The target was the UPF0102 protein CH330_03740 from Bacteria division WOR-3.

Target sequence (residues cited without a prefix): MNRKAVGQKGEQLACDFLKEKGYRILDRNHRSRLGEIDIVCNDSGAIVFVEVKTRTSNRFGLPAESVGPQKQKRLRRLAQEYLITHQLEQCDVRFDVLSIMLSSEPPAIEHIYGAF

Starting antibody Fv (heavy chain H: and light chain L:, each numbered sequentially): VH: EVQLVESGGGLVQPGGSLRLSCAASGFTGSNQNMHWVRQAPGKGLEWVGAIYPPSGSTNYADSVKGRFTISADTSKNTAYLQMNSLRAEDTAVYYCAREIKSLFKGTLAYWGQGTLVTVSS VL: DIQMTQSPSSLSASVGDRVTITCRASQVIDYDLAWYQQKPGKAPKLLIYADDFLQSGVPSRFSGSGSGTDFTLTISSLQPEDFATYYCQQFENGRLTFGQGTKVEIK

This is the structural model for those sequences.
């Protein structure tokens, strides 16, 4: 499975997982001049921006990792642009990470609530 | 309607103490960092310090470290600035300010009206 | 601490002029630069955050630009209500620093 297909599978698993938790998916693979957001969803009125990290092997295997400072900055700027464009500036905002190990059966999913 | 209101300013002698309060109202959702910023008459803005109310973690400007203490009472949505060993150069209008939502640290979107502290013999 | 140096300290301009204020950090800053406007007797007002995002309710004639150590606030067509003092501000490692301010006066 190539890296693109791995990422697409991981993002689909992430969406399914979030829906089962009762989140409402608002957008997937949102793109702008500032970059891309993997998933945008609503959790009880909060707008949640989700970074999906997908792995196919545990031999490189660090546990689910934090998003680095530069990526956090890009995600915050993308999130602000999203909120303005959709007139959601008054909503609470949260950033989550979903770490997905595809080599597990079933795939192992770790949800890091409010990762940053 | 969101509001920050400072109180506790006044006239105090050098070496004295004074406690300022910053009452927050109308804010919903998450706690954000609270800051104290001062402005001496005719001068620019000077950061004094900040507190993250949930943990009580604080930072201070070097000019006030060891003399000033910031605290918070989350049950009252109030932050405090305890000022000890006051000096004439501490004379200023003291503002409290609250950060914008969790998107951007250090961005002071909400400000109170300020309270005047005068340190003079 | 990171020092923020504004230029100029003051300027005189006419209504309709393009005004540019600069702010230089003593080192590269990773997090966001903000700009504030302050009128006499009033608390500061946030204009620009995250280097170039316009705060809600701020007129579009205000814009921010720059990165690294050099940042600029531009007023594309100065209006009578824009005569005020402007401050840049950075936040890094839990500590906050303002520039010394730039007073914009009507000519």
């Amino acid at each position: 499975m190539n890296r693109k297909a791995v990422g697409q599978k991981g993002e689909q698993l992430a969406c399914d997982f979030l829906k089962e938790k009762g989140y409402r998916i608002l957008d997937r693979n949102h793109r702008s001049r500032l970059g891309e957001i993997d998933i945008v969803c609503n959790d009880s009125g909060a707008i949640v921006f989700v970074e999906v990290k997908t792995r196919t092997s545990n031999r490189f295997g660090l546990p689910a990792e934090s998003v680095g400072p530069q990526k956090q900055k890009r995600l915050r700027r993308l999130a602000q642009e999203y909120l303005i464009t959709h007139q959601l500036e008054q909503c609470d905002v949260r950033f989550d990470v979903l770490s997905i190990m595809l080599s597990s059966e079933p795939p192992a999913i770790e949800h890091i609530y409010g990762a940053f | 309607e969101v509001q920050l209101v400072e109180s506790g300013g006044g006239l105090v002698q050098p070496g004295g103490s004074l406690r300022l309060s910053c009452a927050a109202s109308g804010f919903t959702g998450s706690n954000q960092n609270m800051h104290w910023v001062r402005q001496a008459p005719g001068k620019g803005l000077e950061w004094v310090g900040a507190i993250y109310p949930p943990s009580g973690s604080t930072n201070y400007a070097d000019s006030v470290k060891g003399r000033f203490t910031i605290s918070a009472d989350t049950s009252k949505n109030t932050a405090y600035l305890q000022m000890n060993s006051l000096r004439a150069e501490d004379t200023a209008v003291y503002y409290c300010a609250r950060e914008i939502k969790s998107l951007f640290k250090g961005t002071l979107a909400y400000w109170g009206q300020g309270t005047l502290v005068t340190v003079s013999s | 601490d990171i020092q923020m140096t504004q230029s100029p300290s003051s300027l005189s301009a006419s209504v309709g002029d393009r005004v540019t204020i600069t702010c230089r950090a003593s080192q590269v800053i990773d997090y966001d630069l903000a700009w504030y406007q302050q009128k006499p007797g009033k608390a500061p007002k946030l204009l620009i955050y995250a280097d170039d995002f316009l705060q809600s309710g701020v007129p579009s004639r205000f814009s921010g630009s720059g990165s690294g150590t050099d940042f600029t606030l531009t007023i594309s067509s100065l209006q009578p209500e824009d005569f005020a003092t402007y401050y840049c501000q950075q936040f890094e490692n839990g500590r906050l620093t303002f520039g010394q301010g730039t007073k914009v006066e009507i000519k």

All structures and outcomes here were computed, and none was measured in an experiment.

The first step combined H:L103S, H:F104I and L:Y49G, and it ranked lower than the starting design. In CDR-H3, H:L103 had rested against Q80, L83, V93 and F95, with its backbone hydrogen-bonded to R76, while H:F104 lay against R76, R77 and Q80. The framework residue L:Y49 had hydrogen-bonded to Q80. The variant could not be placed reliably on the target, perhaps because all three side chains around Q80 had shrunk. The starting design remained the running best.

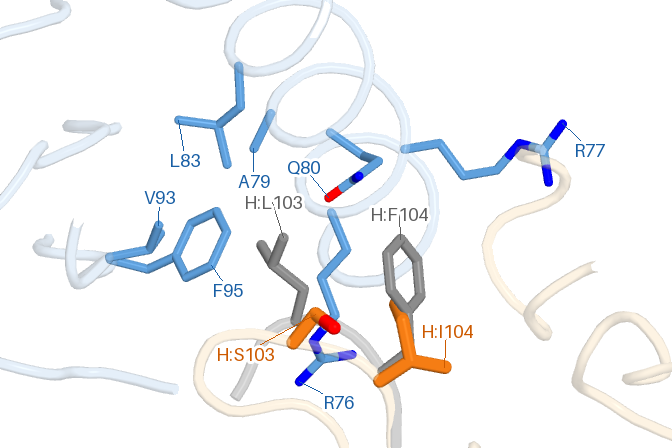
H:L103S and H:F104I laid onto the earlier pose near R76, Q80, V93 and F95, with old side chains gray, new ones orange and target residues blue. Throughout, dashed lines are the polar contacts of just the one model drawn; the text goes by what most predictions agree on, which may be fewer bonds.

Next, H:L103E, H:F104I and L:Y31N were predicted to destabilize the complex. No dependable pose emerged. L:Y31 had only grazed P69, Q72, K73 and R76, so the heavy-chain substitutions seemed the likelier cause: glutamate brought a charge to a largely hydrophobic patch, and isoleucine lacked the flat face of phenylalanine. All three were discarded.

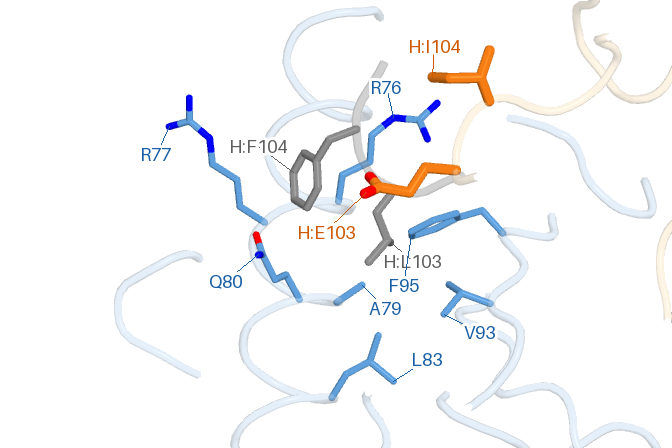
H:L103E and H:F104I beside R76, Q80, L83, V93 and F95.

With L:Y31F and L:D32Q in CDR-L1, the antibody was predicted to bind more tightly. Where tyrosine had skimmed the surface, L:F31 settled against K73 and R77, whose long aliphatic stems can suit a nonpolar ring. L:Q32, like the aspartate before it, hardly reached K73. Elsewhere, the H:L103 backbone gained a hydrogen bond to Q80 and L:D52 gained a salt bridge to R33, while L:D51 lost its bridge to K73. This variant became the running best.

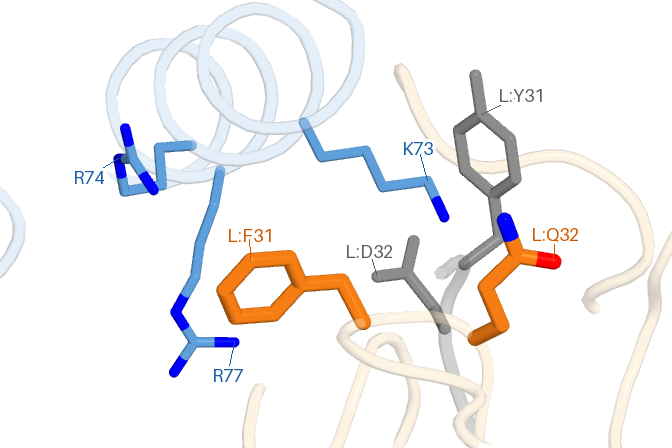
L:Y31F and L:D32Q near K73, R74 and R77, with the old binder laid onto the new pose.

Pairing H:S102V with L:Y49R gave a design that ranked far lower. H:S102 had only brushed Q80, whereas L:Y49 had both leaned on it and hydrogen-bonded to it. The variant had no trustworthy pose and was dropped. Arginine may have been a poor substitute because it removed the ring and added positive charge near a helix already bearing K73, R76 and R77.

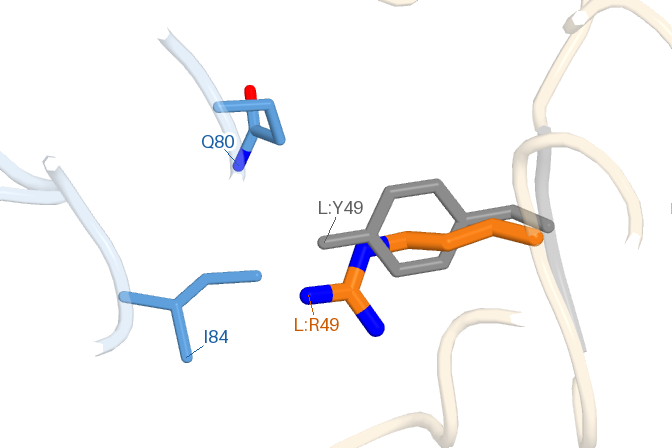
L:Y49R laid onto the earlier pose beside Q80 and I84.

The substitutions H:T28K and H:K101N were predicted to stabilize the complex. H:K101 had formed a salt bridge with D92 and a hydrogen bond to the Q90 backbone. The shorter, neutral asparagine instead hydrogen-bonded to Q80 and touched V93. The pose shifted, and CDR-H1 engaged the target's loop: H:K28 lay against Q90, where threonine had made no lasting contact, H:G29 bonded backbone to backbone with Q90, and the backbones of H:S30 and H:N31 bonded to D92.

These gains apparently outweighed the loss of the H:L103 bond to Q80, the L:F31 contact with R77 and the L:D52 bridge to R33. Both substitutions were carried forward.

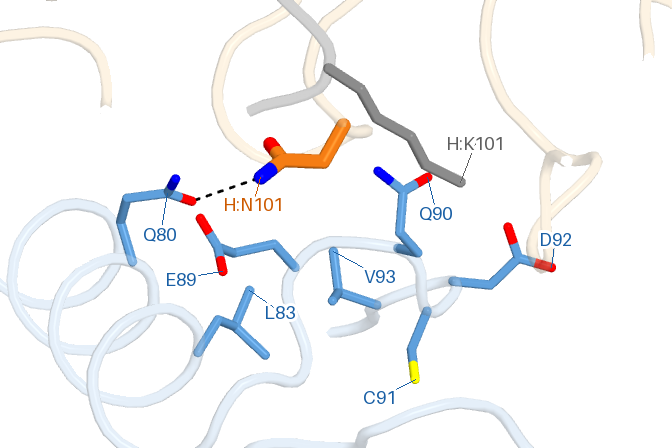
H:K101N among Q80, Q90, D92 and V93.

A step bearing H:N101K and H:L103P ranked lower than this running best. Lysine regained its links to Q90 and D92 at the cost of asparagine's bond to Q80. Proline kept leucine's contacts with A79, V93 and F95 and added R76, Q80 and L83, and the light chain also gained contacts. However, the pose moved, and H:K28, H:G29 and H:S30 lost their holds on Q90 and D92. The CDR-H1 contacts may have been worth more than the added packing, and the pair was not kept.

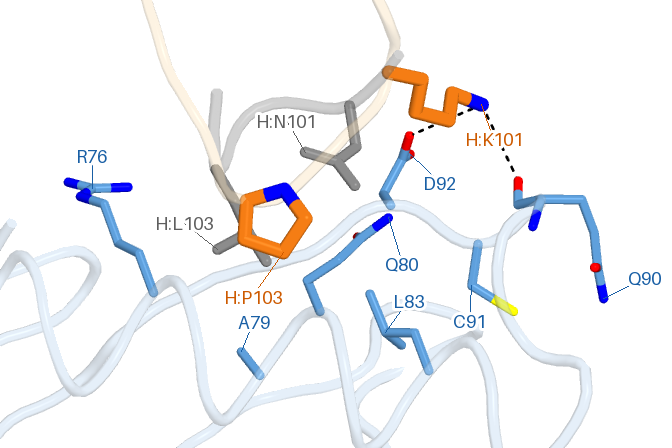
H:L103P and H:N101K with R76, Q80, L83, Q90 and D92.

The variant with H:S30Q and H:N101V was predicted to bind much more weakly. It could not be positioned with confidence and was set aside. H:S30 had bonded to D92 through its backbone, which glutamine could in principle also do. Valine, however, could not reproduce the side-chain hydrogen bond from H:N101 to Q80, a plausible cause that this pairing did not isolate.

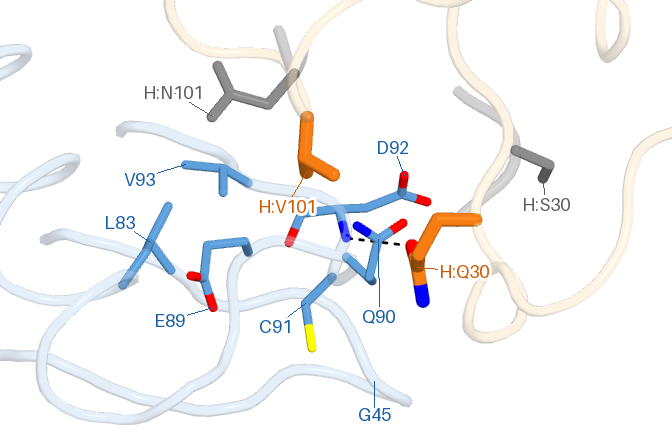
H:N101V and H:S30Q near L83, Q90, D92 and V93.

Together, H:F104L and L:D51E were predicted to destabilize the complex greatly. H:F104 had covered R76, R77 and Q80, while L:D51 had been at the edge of contact with K73. Loss of the aromatic ring seemed the larger disturbance, though there was no reliable pose to confirm it. The running best was unchanged.

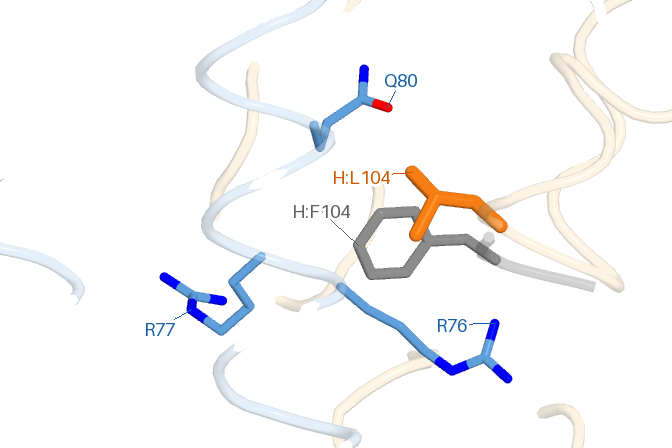
H:F104L beside R76, R77 and Q80.

The light-chain set L:D51E, L:F53L and L:E92D ranked higher. Glutamate, a methylene longer than aspartate, let L:E51 form a salt bridge with K73. L:F53 had rested on Q80, and its leucine replacement rested on R77. Neither L:E92 nor L:D92 made a steady contact. Better reach toward the basic helix was a reasonable explanation, although the credit belonged to the set, which joined the running best. The result also cast suspicion on H:F104L in the preceding step.

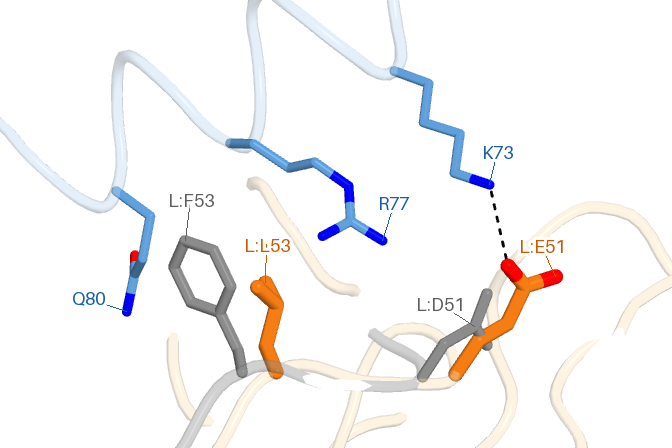
L:F53L and L:D51E with K73, R77 and Q80.

When H:F104L was combined with L:L96Y, the design was predicted to bind far more weakly. H:F104 had lain against R76 and Q80, L:L96 had made no persistent target contact, and the variant found no convincing pose. This again suggested a need for the ring, although a bulkier tyrosine could also have disturbed the antibody's own packing. Neither substitution was retained.

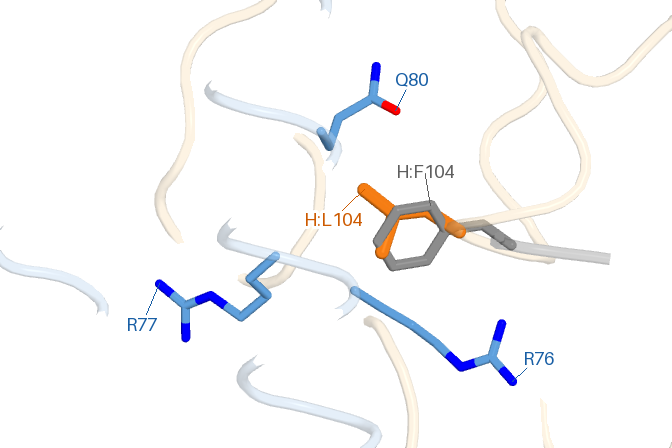
H:F104L shown with target residues R76, R77 and Q80.

The combination of H:P54G, H:N101K and H:L103P ranked far lower. Lysine traded the Q80 hydrogen bond for contacts with Q90, and proline added packing against R76, Q80 and L83 but left V93. The pose shifted, breaking the backbone bonds from H:G29, H:S30 and H:N31 to the target's loop, which probably contributed to the drop. H:P54G had no steady target contact before or after, so contacts did not reveal its role. The running best stood.

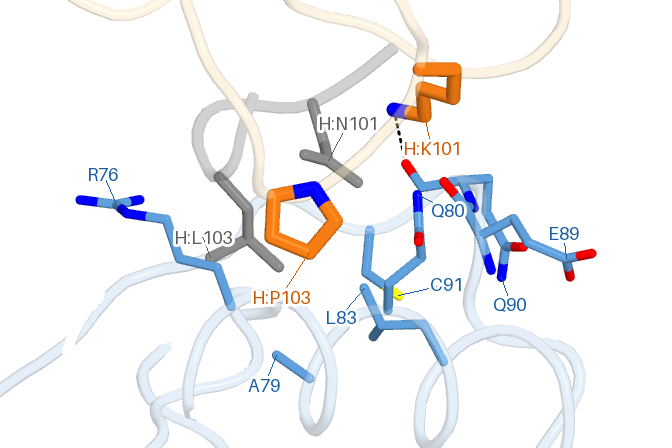
H:L103P and H:N101K near R76, A79, Q80, L83 and Q90.

Introducing H:F27Y and L:F31K was predicted to destabilize the complex. H:F27 and H:Y27 both merely brushed Q90. L:F31, by contrast, had sat against K73 and R76, and lysine held no stable contact there, plausibly because those positive neighbors repelled it. The pair was left behind.

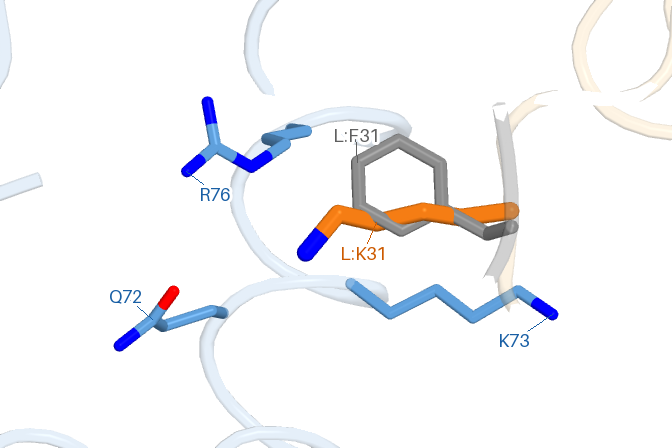
L:F31K beside Q72, K73 and R76.

The reversions H:K28T and H:N101K produced a variant that ranked much lower. They removed the side chains that had touched Q90 and hydrogen-bonded to Q80, respectively, and no well-defined pose remained. H:K28 and H:N101 were therefore kept, their joint value having persisted after the light chain changed.

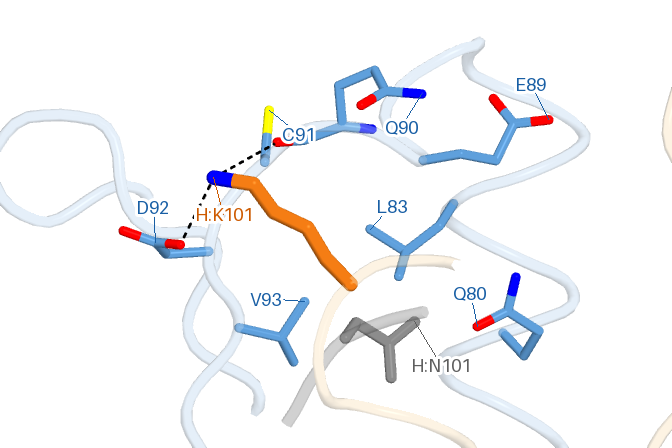
H:N101K among Q80, L83, Q90, D92 and V93.

With H:N101K and H:F104L, the antibody was predicted to bind much more weakly. H:N101 had hydrogen-bonded to Q80, and H:F104 had pressed against Q80 and R76. The variant could not be placed with any certainty, possibly because Q80 lost polar and aromatic partners at once. It did not replace the running best.

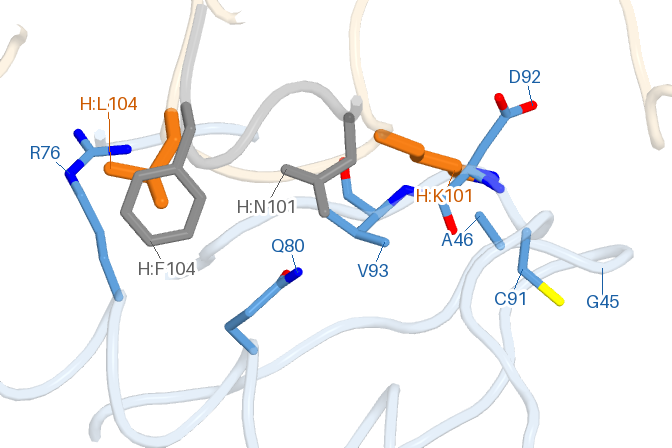
H:N101K and H:F104L laid onto the earlier pose near R76, Q80, D92 and V93.

The adjacent substitutions H:L103P and H:F104L were predicted to destabilize the complex severely. Locally, little seemed lost: proline kept its predecessor's contacts and added packing on R76, Q80 and L83, H:L104 touched R76, R77 and Q80, and H:S102 gained a hydrogen bond to Q80. But the pose shifted, H:K28, H:G29 and H:N31 lost contacts with Q90 and D92, and H:K105 came close to the like-charged R76. Those wider changes probably outweighed the local gains, and the variant was rejected.

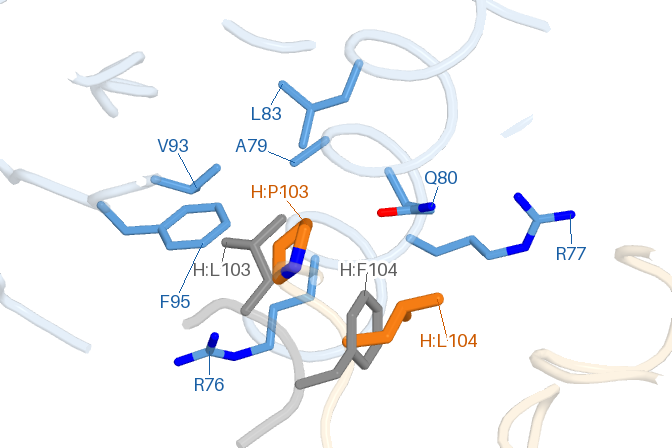
H:L103P and H:F104L with R76, R77, Q80, V93 and F95.

The overall best design carried H:T28K, H:K101N, L:Y31F, L:D32Q, L:D51E, L:F53L and L:E92D. It ranked far higher than the start, and its interface was predicted with moderate confidence.

Final sequence: VH: EVQLVESGGGLVQPGGSLRLSCAASGFKGSNQNMHWVRQAPGKGLEWVGAIYPPSGSTNYADSVKGRFTISADTSKNTAYLQMNSLRAEDTAVYYCAREINSLFKGTLAYWGQGTLVTVSS VL: DIQMTQSPSSLSASVGDRVTITCRASQVIDFQLAWYQQKPGKAPKLLIYAEDLLQSGVPSRFSGSGSGTDFTLTISSLQPEDFATYYCQQFDNGRLTFGQGTKVEIK

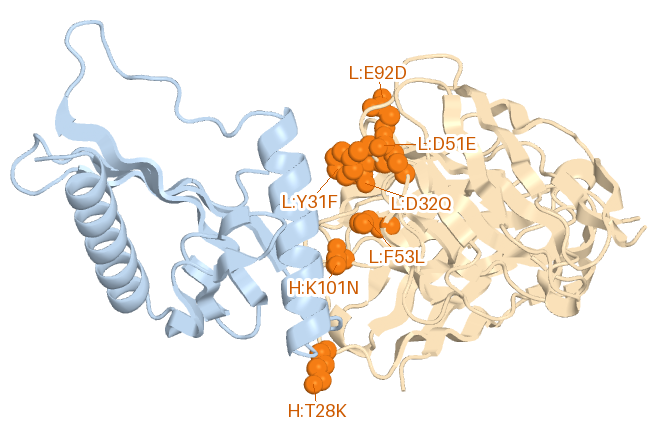
The whole final complex, with the target pale blue, the binder pale orange and side chains that differ from the start as orange spheres.

Because substitutions always came in groups, the preferences at single positions were inferred. At the center of the site, the predictions favored leucine at H:103 against A79, V93 and F95, an aromatic ring at H:104 against R76 and Q80, and neutral hydrogen-bonding partners for Q80 in H:N101 and L:Y49. Along the basic helix, they favored nonpolar side chains at L:31 and L:53, together with acids that reached their partners: L:E51 for K73 and L:D52 for R77. At the target's loop, they favored H:K28 against Q90 and a pose that let the backbone from H:G29 to H:N31 bond to Q90 and D92.

The predictions disfavored variants with positive charge at L:31 or L:49, glycine at L:49, an aliphatic residue at H:104, serine, glutamate or proline at H:103, or lysine or valine in place of H:N101. Extra packing by CDR-H3 did not pay off when it came with the loss of CDR-H1 contacts.